# Designing a nanobody against bacterial IspH

## The target and its site

The target is a bacterial 4-hydroxy-3-methylbut-2-enyl diphosphate reductase (IspH), an enzyme that makes isoprenoid precursors. The sequence used here may represent a single domain.

Target sequence: MVQEVDVLLVVGGHGSSNTTRLAEIGRQRGVATYHVETADEIQPWWFSADSTVGVMSGASTPDWIIEGVLLRLDEIRNELGG

The binder is a 121-residue nanobody, and both chains are numbered sequentially, without an antibody numbering scheme.

Starting nanobody: QVQLVESGGGLVQAGGSLRLSCAASGFAVSTHSMRWYRQAPGKEREWVAAIFSGGGNTYYADSVKGRFTISRDNAKNTVYLQMNSLKPEDTAVYYCNVLRPSSGGGYDEYWGQGTQVTVSA

The site combines a target helix, spanning Ile66 to Asn78, with the strand residues Val55, Met56 and Ser57. The nanobody's CDR1, CDR2 and framework face the helix, with framework Tyr37 hydrogen-bonding to target Asp74 and Trp47 lying against target Leu71, Asp74 and Asn78. CDR3 reaches both helix and strand.

All structures and binding outcomes here are computed, not measured. Each variant carries several nanobody mutations and is compared with the baseline, the best design up to that point.

## Across helix and strand

The first variant is Y59H/L99P/G106I. Binder Tyr59 rests on target Leu71 and Leu99 on target Leu70, while Gly106 only grazes target Val55 and Met56. The combination is predicted to improve binding and becomes the baseline.

His59 and Pro99 keep their leucine partners, and Ile106 now packs against target Met1 and Met56. Binder Tyr37 adds packing on Asp74 and Trp47 on Glu75, while Ser33 draws back from Glu67. Binder Tyr107 loses its hydrogen bond to Ser57 but has a backbone bond with Val55. Covering methionines with a hydrophobic side chain is a plausible gain, though no single mutation can take the credit.

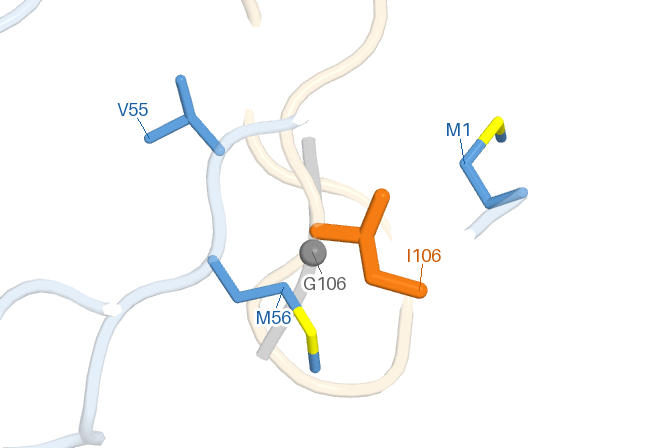
G106I beside target Met1, Val55 and Met56, with the old side chain gray, the new one orange and target residues blue. The close-ups each come from a single predicted structure, whose polar contacts are dashed; the description keeps to bonds found in a majority of the models.

R35Y/F52H/G105R changes binder Arg35, which forms a salt bridge with target Asp74; Phe52, which lies on target Glu67 and Leu71; and Gly105, whose backbone hydrogen-bonds to that of target Ser57. Predicted binding is far weaker. The model cannot place the nanobody reliably, so new contacts cannot be read. Tyrosine cannot replace the salt bridge, and arginine may crowd the strand.

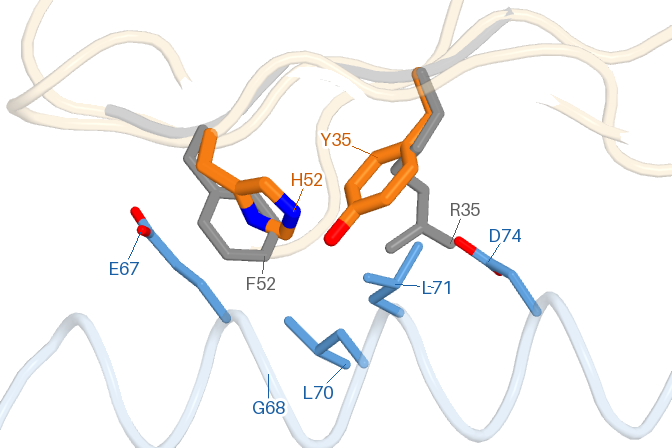
F52H and R35Y overlaid on the baseline pose, near target Glu67, Leu70, Leu71 and Asp74.

In R35T/S53A/I106V, binder Arg35 again starts out paired with target Asp74. Binder Ser53 bonds to target Glu67 through both backbone and side chain, and Ile106 covers the two target methionines. This variant is far inferior by the score, with no dependable pose. Removing both a charge and a hydroxyl probably leaves the helix's acidic groups short of partners.

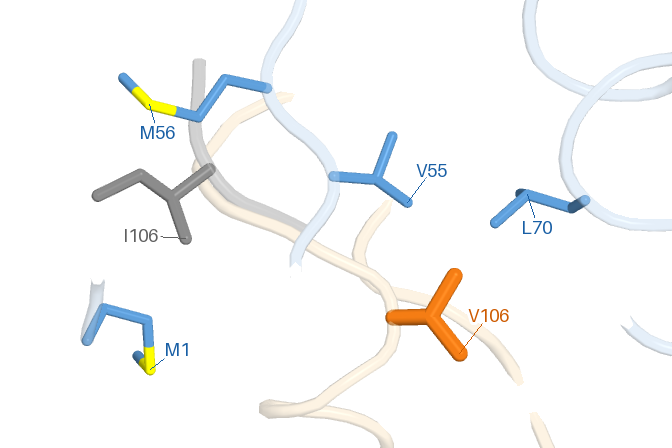
I106V overlaid on the baseline pose, with target Met1, Val55, Met56 and Leu70.

## CDR3 and the strand edge

P99N/G104A/Y107G lies entirely within CDR3. Binder Pro99 touches target Leu70, Gly104 brushes target Met56, and Tyr107 packs on target Val55 and Ile66. The changes are predicted to impair binding severely, and the complex is left undefined. Glycine has no ring to cover the hydrophobic patch, and asparagine seems a poor partner for leucine.

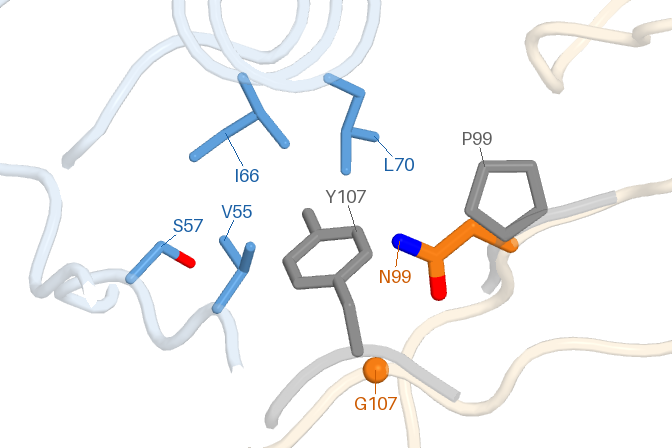
Y107G and P99N superposed on the baseline pose, among target Val55, Ser57, Ile66 and Leu70.

S33Y/P99L/Y107S revisits binder Pro99 and Tyr107, over target Leu70, Val55 and Ile66, and adds Ser33, which just reaches target Glu67. Predicted binding falls sharply, with no settled orientation. Leu99 packed on the target in the starting design, so the missing ring at 107 or the added bulk at 33 is the likelier cause.

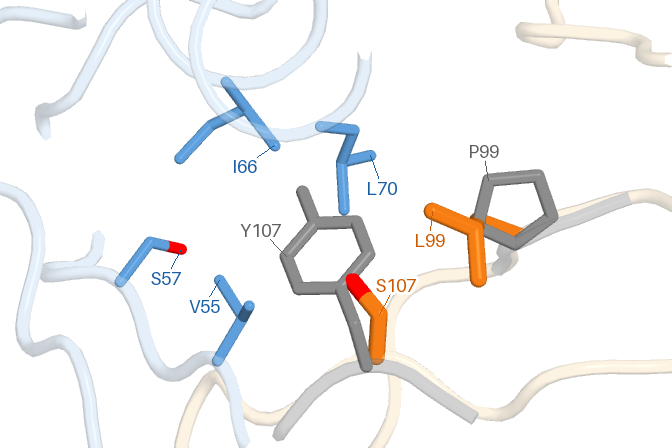
Y107S and P99L superposed on the baseline pose, with target Val55, Ser57, Ile66 and Leu70.

## CDR2 and its neighbors around target Glu67

S53R/I106G/D108G replaces binder Ser53, the partner of target Glu67, along with Ile106 and Asp108, which both touch target Met1. By the score it is much inferior, and its placement is uncertain. Arginine might seem suited to a glutamate, but it may be too long to reproduce serine's close hydrogen bond. The two glycines also remove packing and may loosen CDR3.

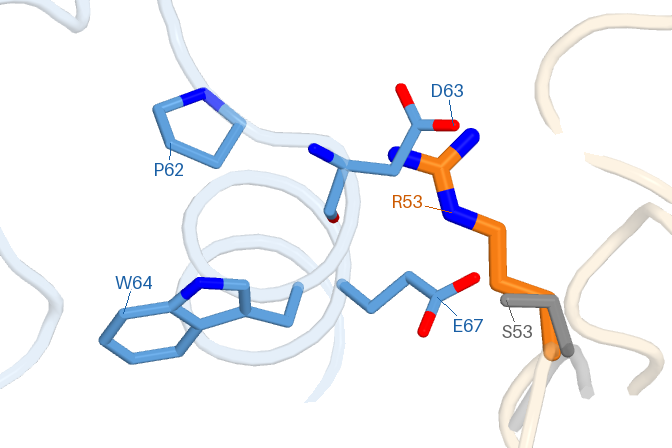
S53R laid onto the baseline pose, near target Pro62, Asp63, Trp64 and Glu67.

S33R/F52R/H59V alters binder Ser33, at the edge of target Glu67, and Phe52 and His59, which share target Leu71. Predicted binding is much weaker, and no credible complex emerges. Both rings over the leucine are gone, and extra positive charge near the acidic helix apparently does not compensate.

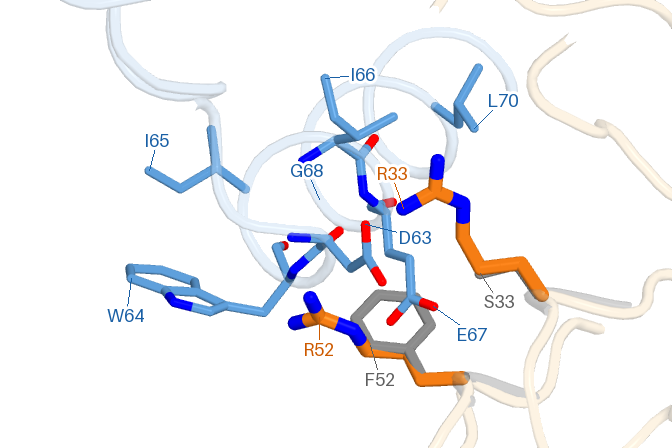
F52R and S33R laid onto the baseline pose, facing target Asp63, Trp64, Glu67 and Leu70.

Next comes F52N/S53E/I106M, where binder Phe52 and Ser53 both contact target Glu67 and Ile106 lies against target Met1 and Met56. It is predicted to impair binding greatly, leaving the pose unresolved. Glu53 would put a negative charge beside the target's glutamate, while Asn52 offers little hydrophobic surface. Any effect of Met106 is masked.

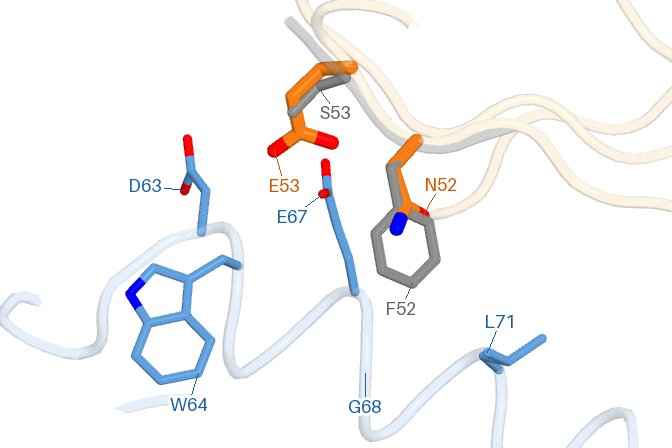
F52N and S53E overlaid on the baseline pose, with target Asp63, Trp64, Glu67 and Leu71.

A50F/H59M/G105M involves binder Ala50, which grazes target Leu71; His59, which packs on it; and Gly105, bonded to the backbone of target Ser57. The variant is far inferior by the score and has no reliable pose. Added hydrophobic bulk need not help: Phe50 may crowd the helix, and Met105 may obstruct the close approach of the two backbones.

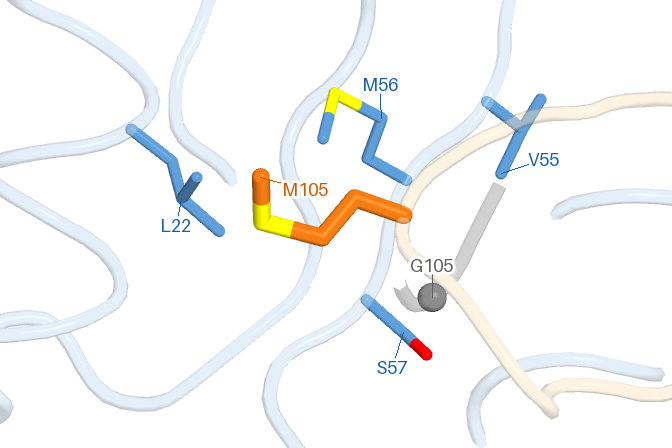
G105M overlaid on the baseline pose, beside target Leu22, Val55, Met56 and Ser57.

F52Y/P99L/I106G adds a hydroxyl to binder Phe52, over target Glu67 and Leu71, and reverts Pro99 and Ile106, which touch target Leu70 and the methionines. Predicted binding is far weaker, with no trustworthy pose. The reversions may surrender the earlier gain, but both residues were workable in the starting design, so the tyrosine may also contribute.

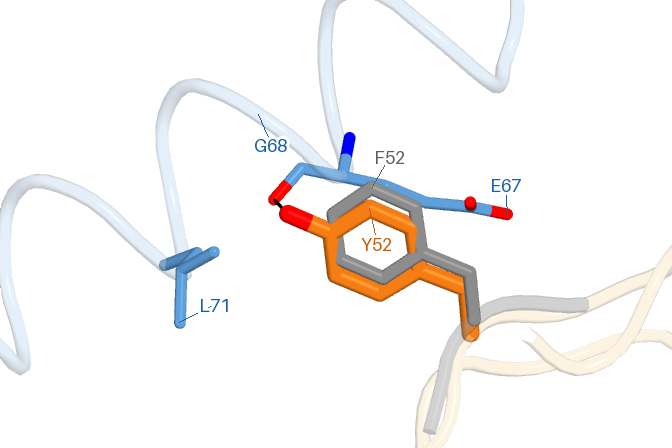
F52Y with target Glu67, Gly68 and Leu71.

F52N/S53N/H59W stays within CDR2, at the binder residues that cover target Leu71 (Phe52 and His59) and bond to target Glu67 (Ser53). It is predicted to impair binding heavily, and the model settles on no orientation. Asparagine can hydrogen-bond, but perhaps not with serine's geometry, and a larger ring at 59 does not appear to replace the one lost at 52.

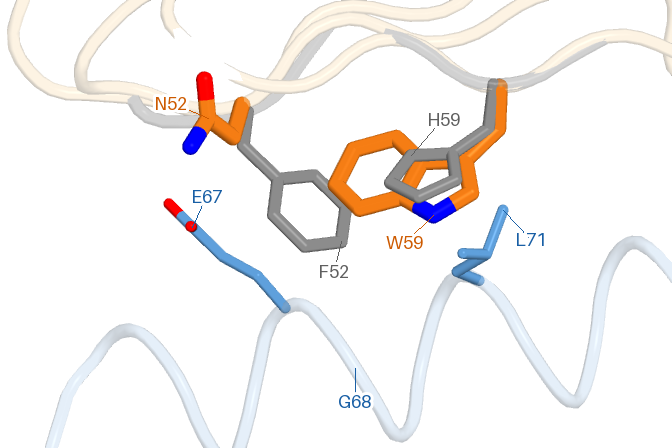
F52N and H59W superposed on the baseline pose, with target Glu67, Gly68 and Leu71.

## The Val55–Ile66 patch and the adjoining helix

S53W/I106V/Y107K changes binder Ser53 at target Glu67, Ile106 at the target methionines, and Tyr107 at target Val55 and Ile66. The result is much inferior by the score, without a dependable complex. Tryptophan probably overfills the serine's space, and lysine would bring a charge to a hydrophobic patch.

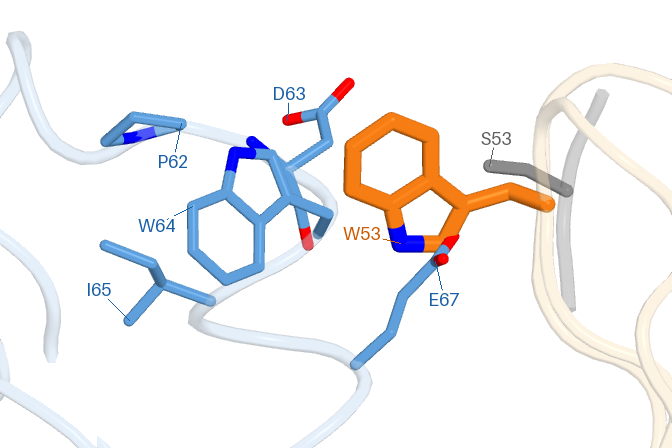
S53W superposed on the baseline pose, near target Pro62, Asp63, Trp64 and Glu67.

Y107W/D108E/E109N alters three consecutive binder residues. Tyr107 packs on target Val55 and Ile66, Asp108 touches target Met1, and Glu109 has no lasting contact. Predicted binding is stronger, and this variant becomes the baseline, retaining Y59H/L99P/G106I.

Trp107 keeps the backbone bond to Val55 and the existing packing, extends onto target Met56, and hydrogen-bonds to target Ser57. Neither Glu108 nor Asn109 touches the target steadily. Binder Ser33 regains Glu67, while Trp47 loses Glu75. The indole, with its broad face and NH donor, is the most likely source of the gain, although the other mutations could act through loop shape or charge.

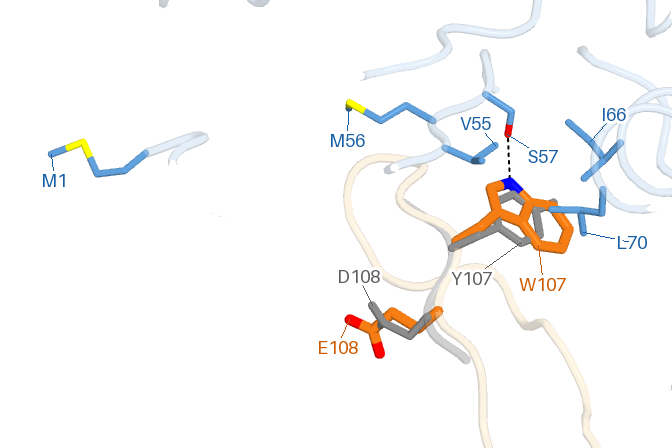
Y107W and D108E with target Met1, Val55, Met56, Ser57, Ile66 and Leu70.

F52Y/S53R/W107Y changes binder Phe52 and Ser53, both at target Glu67, and Trp107, which spans the target strand and Ile66. Predicted binding drops steeply and the pose becomes uncertain. Tyrosine presumably gives up the indole's extra contacts, while Arg53 may again disrupt the close bonding to the glutamate.

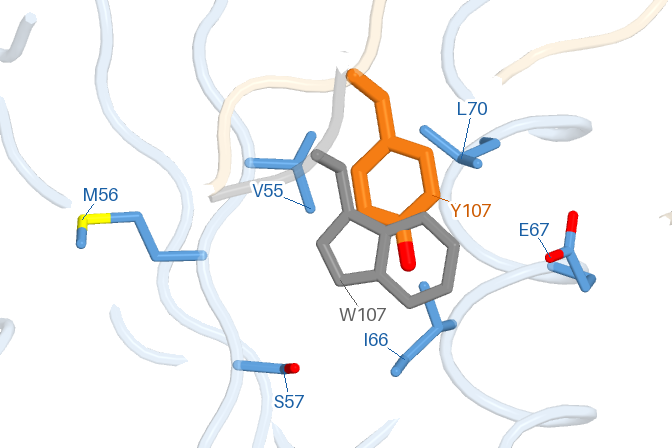
W107Y among target Val55, Met56, Ser57, Ile66, Glu67 and Leu70.

F52Y/S53L/G105D takes the same binder pair at target Glu67, Phe52 and Ser53, together with Gly105 at target Ser57. It is far inferior by the score, with no clear placement even though Trp107 remains. Leucine lacks serine's hydroxyl, and aspartate may be hard to accommodate where the backbones meet.

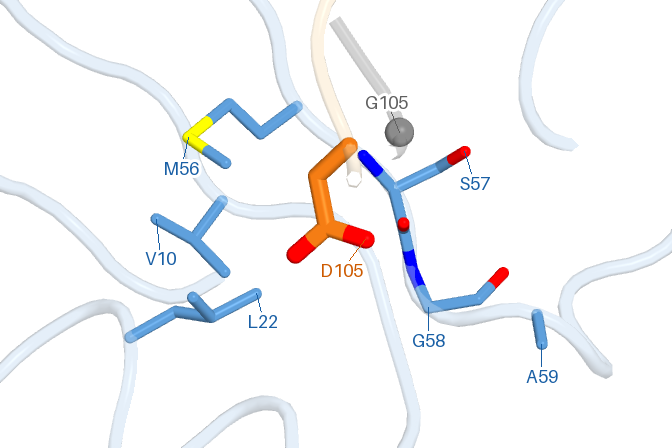
G105D laid onto the baseline pose, near target Val10, Leu22, Met56 and Ser57.

In F52Y/G105P/W107D, binder Phe52 starts on the target helix, while Gly105 and Trp107 make backbone bonds to target Ser57 and Val55. The set is predicted to impair binding severely, and no reliable complex forms. Proline lacks a backbone NH and restricts the loop, and aspartate is ill suited to the hydrophobic patch, so the strand pairing probably suffers at both points.

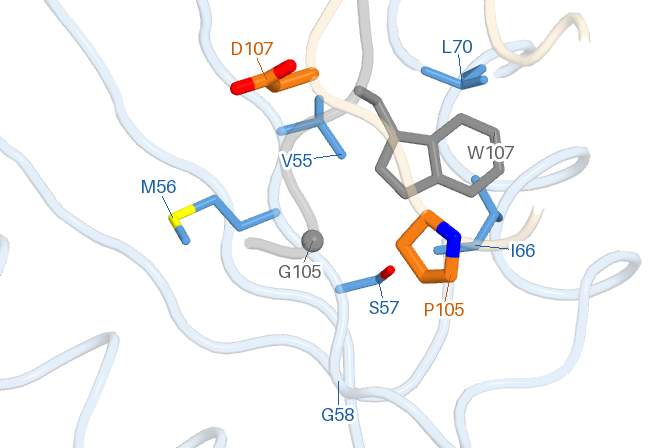
W107D and G105P laid onto the baseline pose, with target Val55, Met56, Ser57, Ile66 and Leu70.

H32N/F52Y/W107Y combines binder His32, which has no steady contact, with Phe52 on target Glu67 and Leu71 and Trp107 on the target strand and Ile66. Predicted binding is much weaker, but here the pose remains readable.

Asn32 stays clear of the target. Tyr52 keeps its packing and adds a hydrogen bond to the backbone of Glu67. Tyr107 holds Val55 and Ile66 but loses Met56 and the Ser57 bond, and binder Tyr37 no longer packs on Asp74. These losses may outweigh the new bond, though they do not fully explain so large a drop. Since F52Y/S53R/W107Y has no defined pose, the comparison also suggests that Ser53 helps position the nanobody.

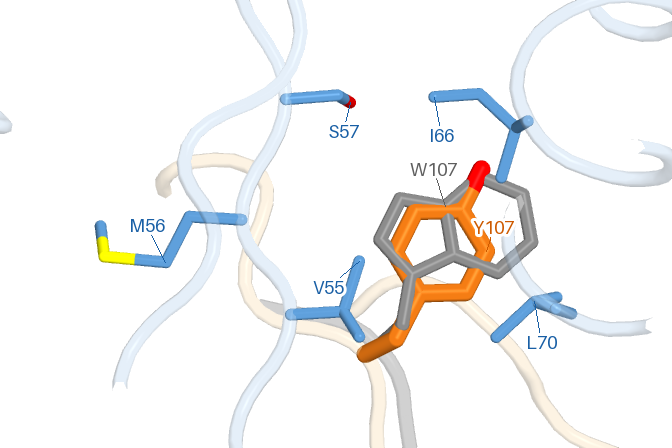
W107Y beside target Val55, Met56, Ser57, Ile66 and Leu70.

F52Y/H59Y/W107D changes binder Phe52 and His59, both on target Leu71, and Trp107 on the Val55–Ile66 patch. By the score it is far inferior, and its pose is unresolved. Tyr52 and Tyr59 each appear in a defined complex elsewhere, which makes Asp107 the leading suspect.

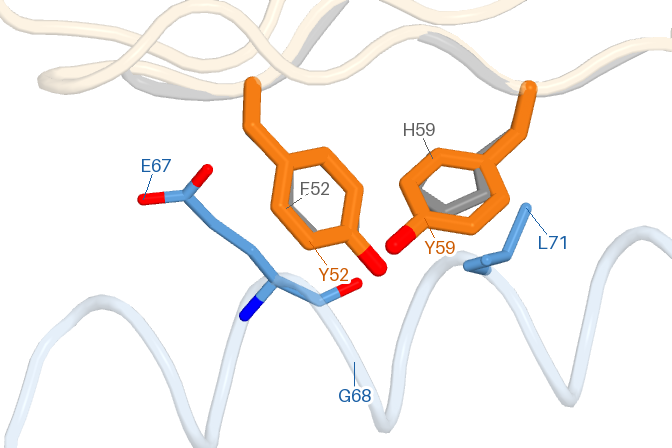
F52Y and H59Y overlaid on the baseline pose, with target Glu67, Gly68 and Leu71.

## The complete interface

The best design overall carries Y59H/L99P/G106I/Y107W/D108E/E109N. Its predicted binding is far stronger than that of the starting nanobody, and the modelled interface is moderately confident.

Final nanobody: QVQLVESGGGLVQAGGSLRLSCAASGFAVSTHSMRWYRQAPGKEREWVAAIFSGGGNTHYADSVKGRFTISRDNAKNTVYLQMNSLKPEDTAVYYCNVPRPSSGGIWENYWGQGTQVTVSA

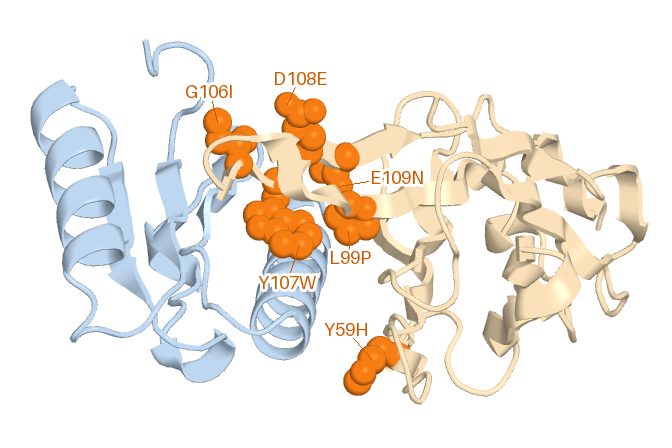
The whole final complex, with the target pale blue, the binder pale orange and side chains that differ from the start as orange spheres.

## What this target wants

At the strand, the predictions favor backbone pairing supported by hydrophobic packing. Binder Gly105 bonds to target Ser57, Ile106 covers target Met56, and Trp107 bonds to Val55 and Ser57 while packing across to Ile66. Position 107 appears to need a large aromatic residue, preferably tryptophan.

Along the helix, they favor polar partners for the acids and nonpolar surface for the leucines. Binder Arg35 and Tyr37 engage target Asp74, and the small Ser53 bonds to target Glu67. Binder Trp47, Phe52 and His59 cover target Leu71, with Pro99 on target Leu70.

The predictions argue against small or charged residues at 107, any side chain at 105, losing the charge at 35, and replacing Ser53 or Phe52, even with tyrosine in the latter case. Because mutations always came in groups, these preferences are inferences from combinations, and no position was tested alone.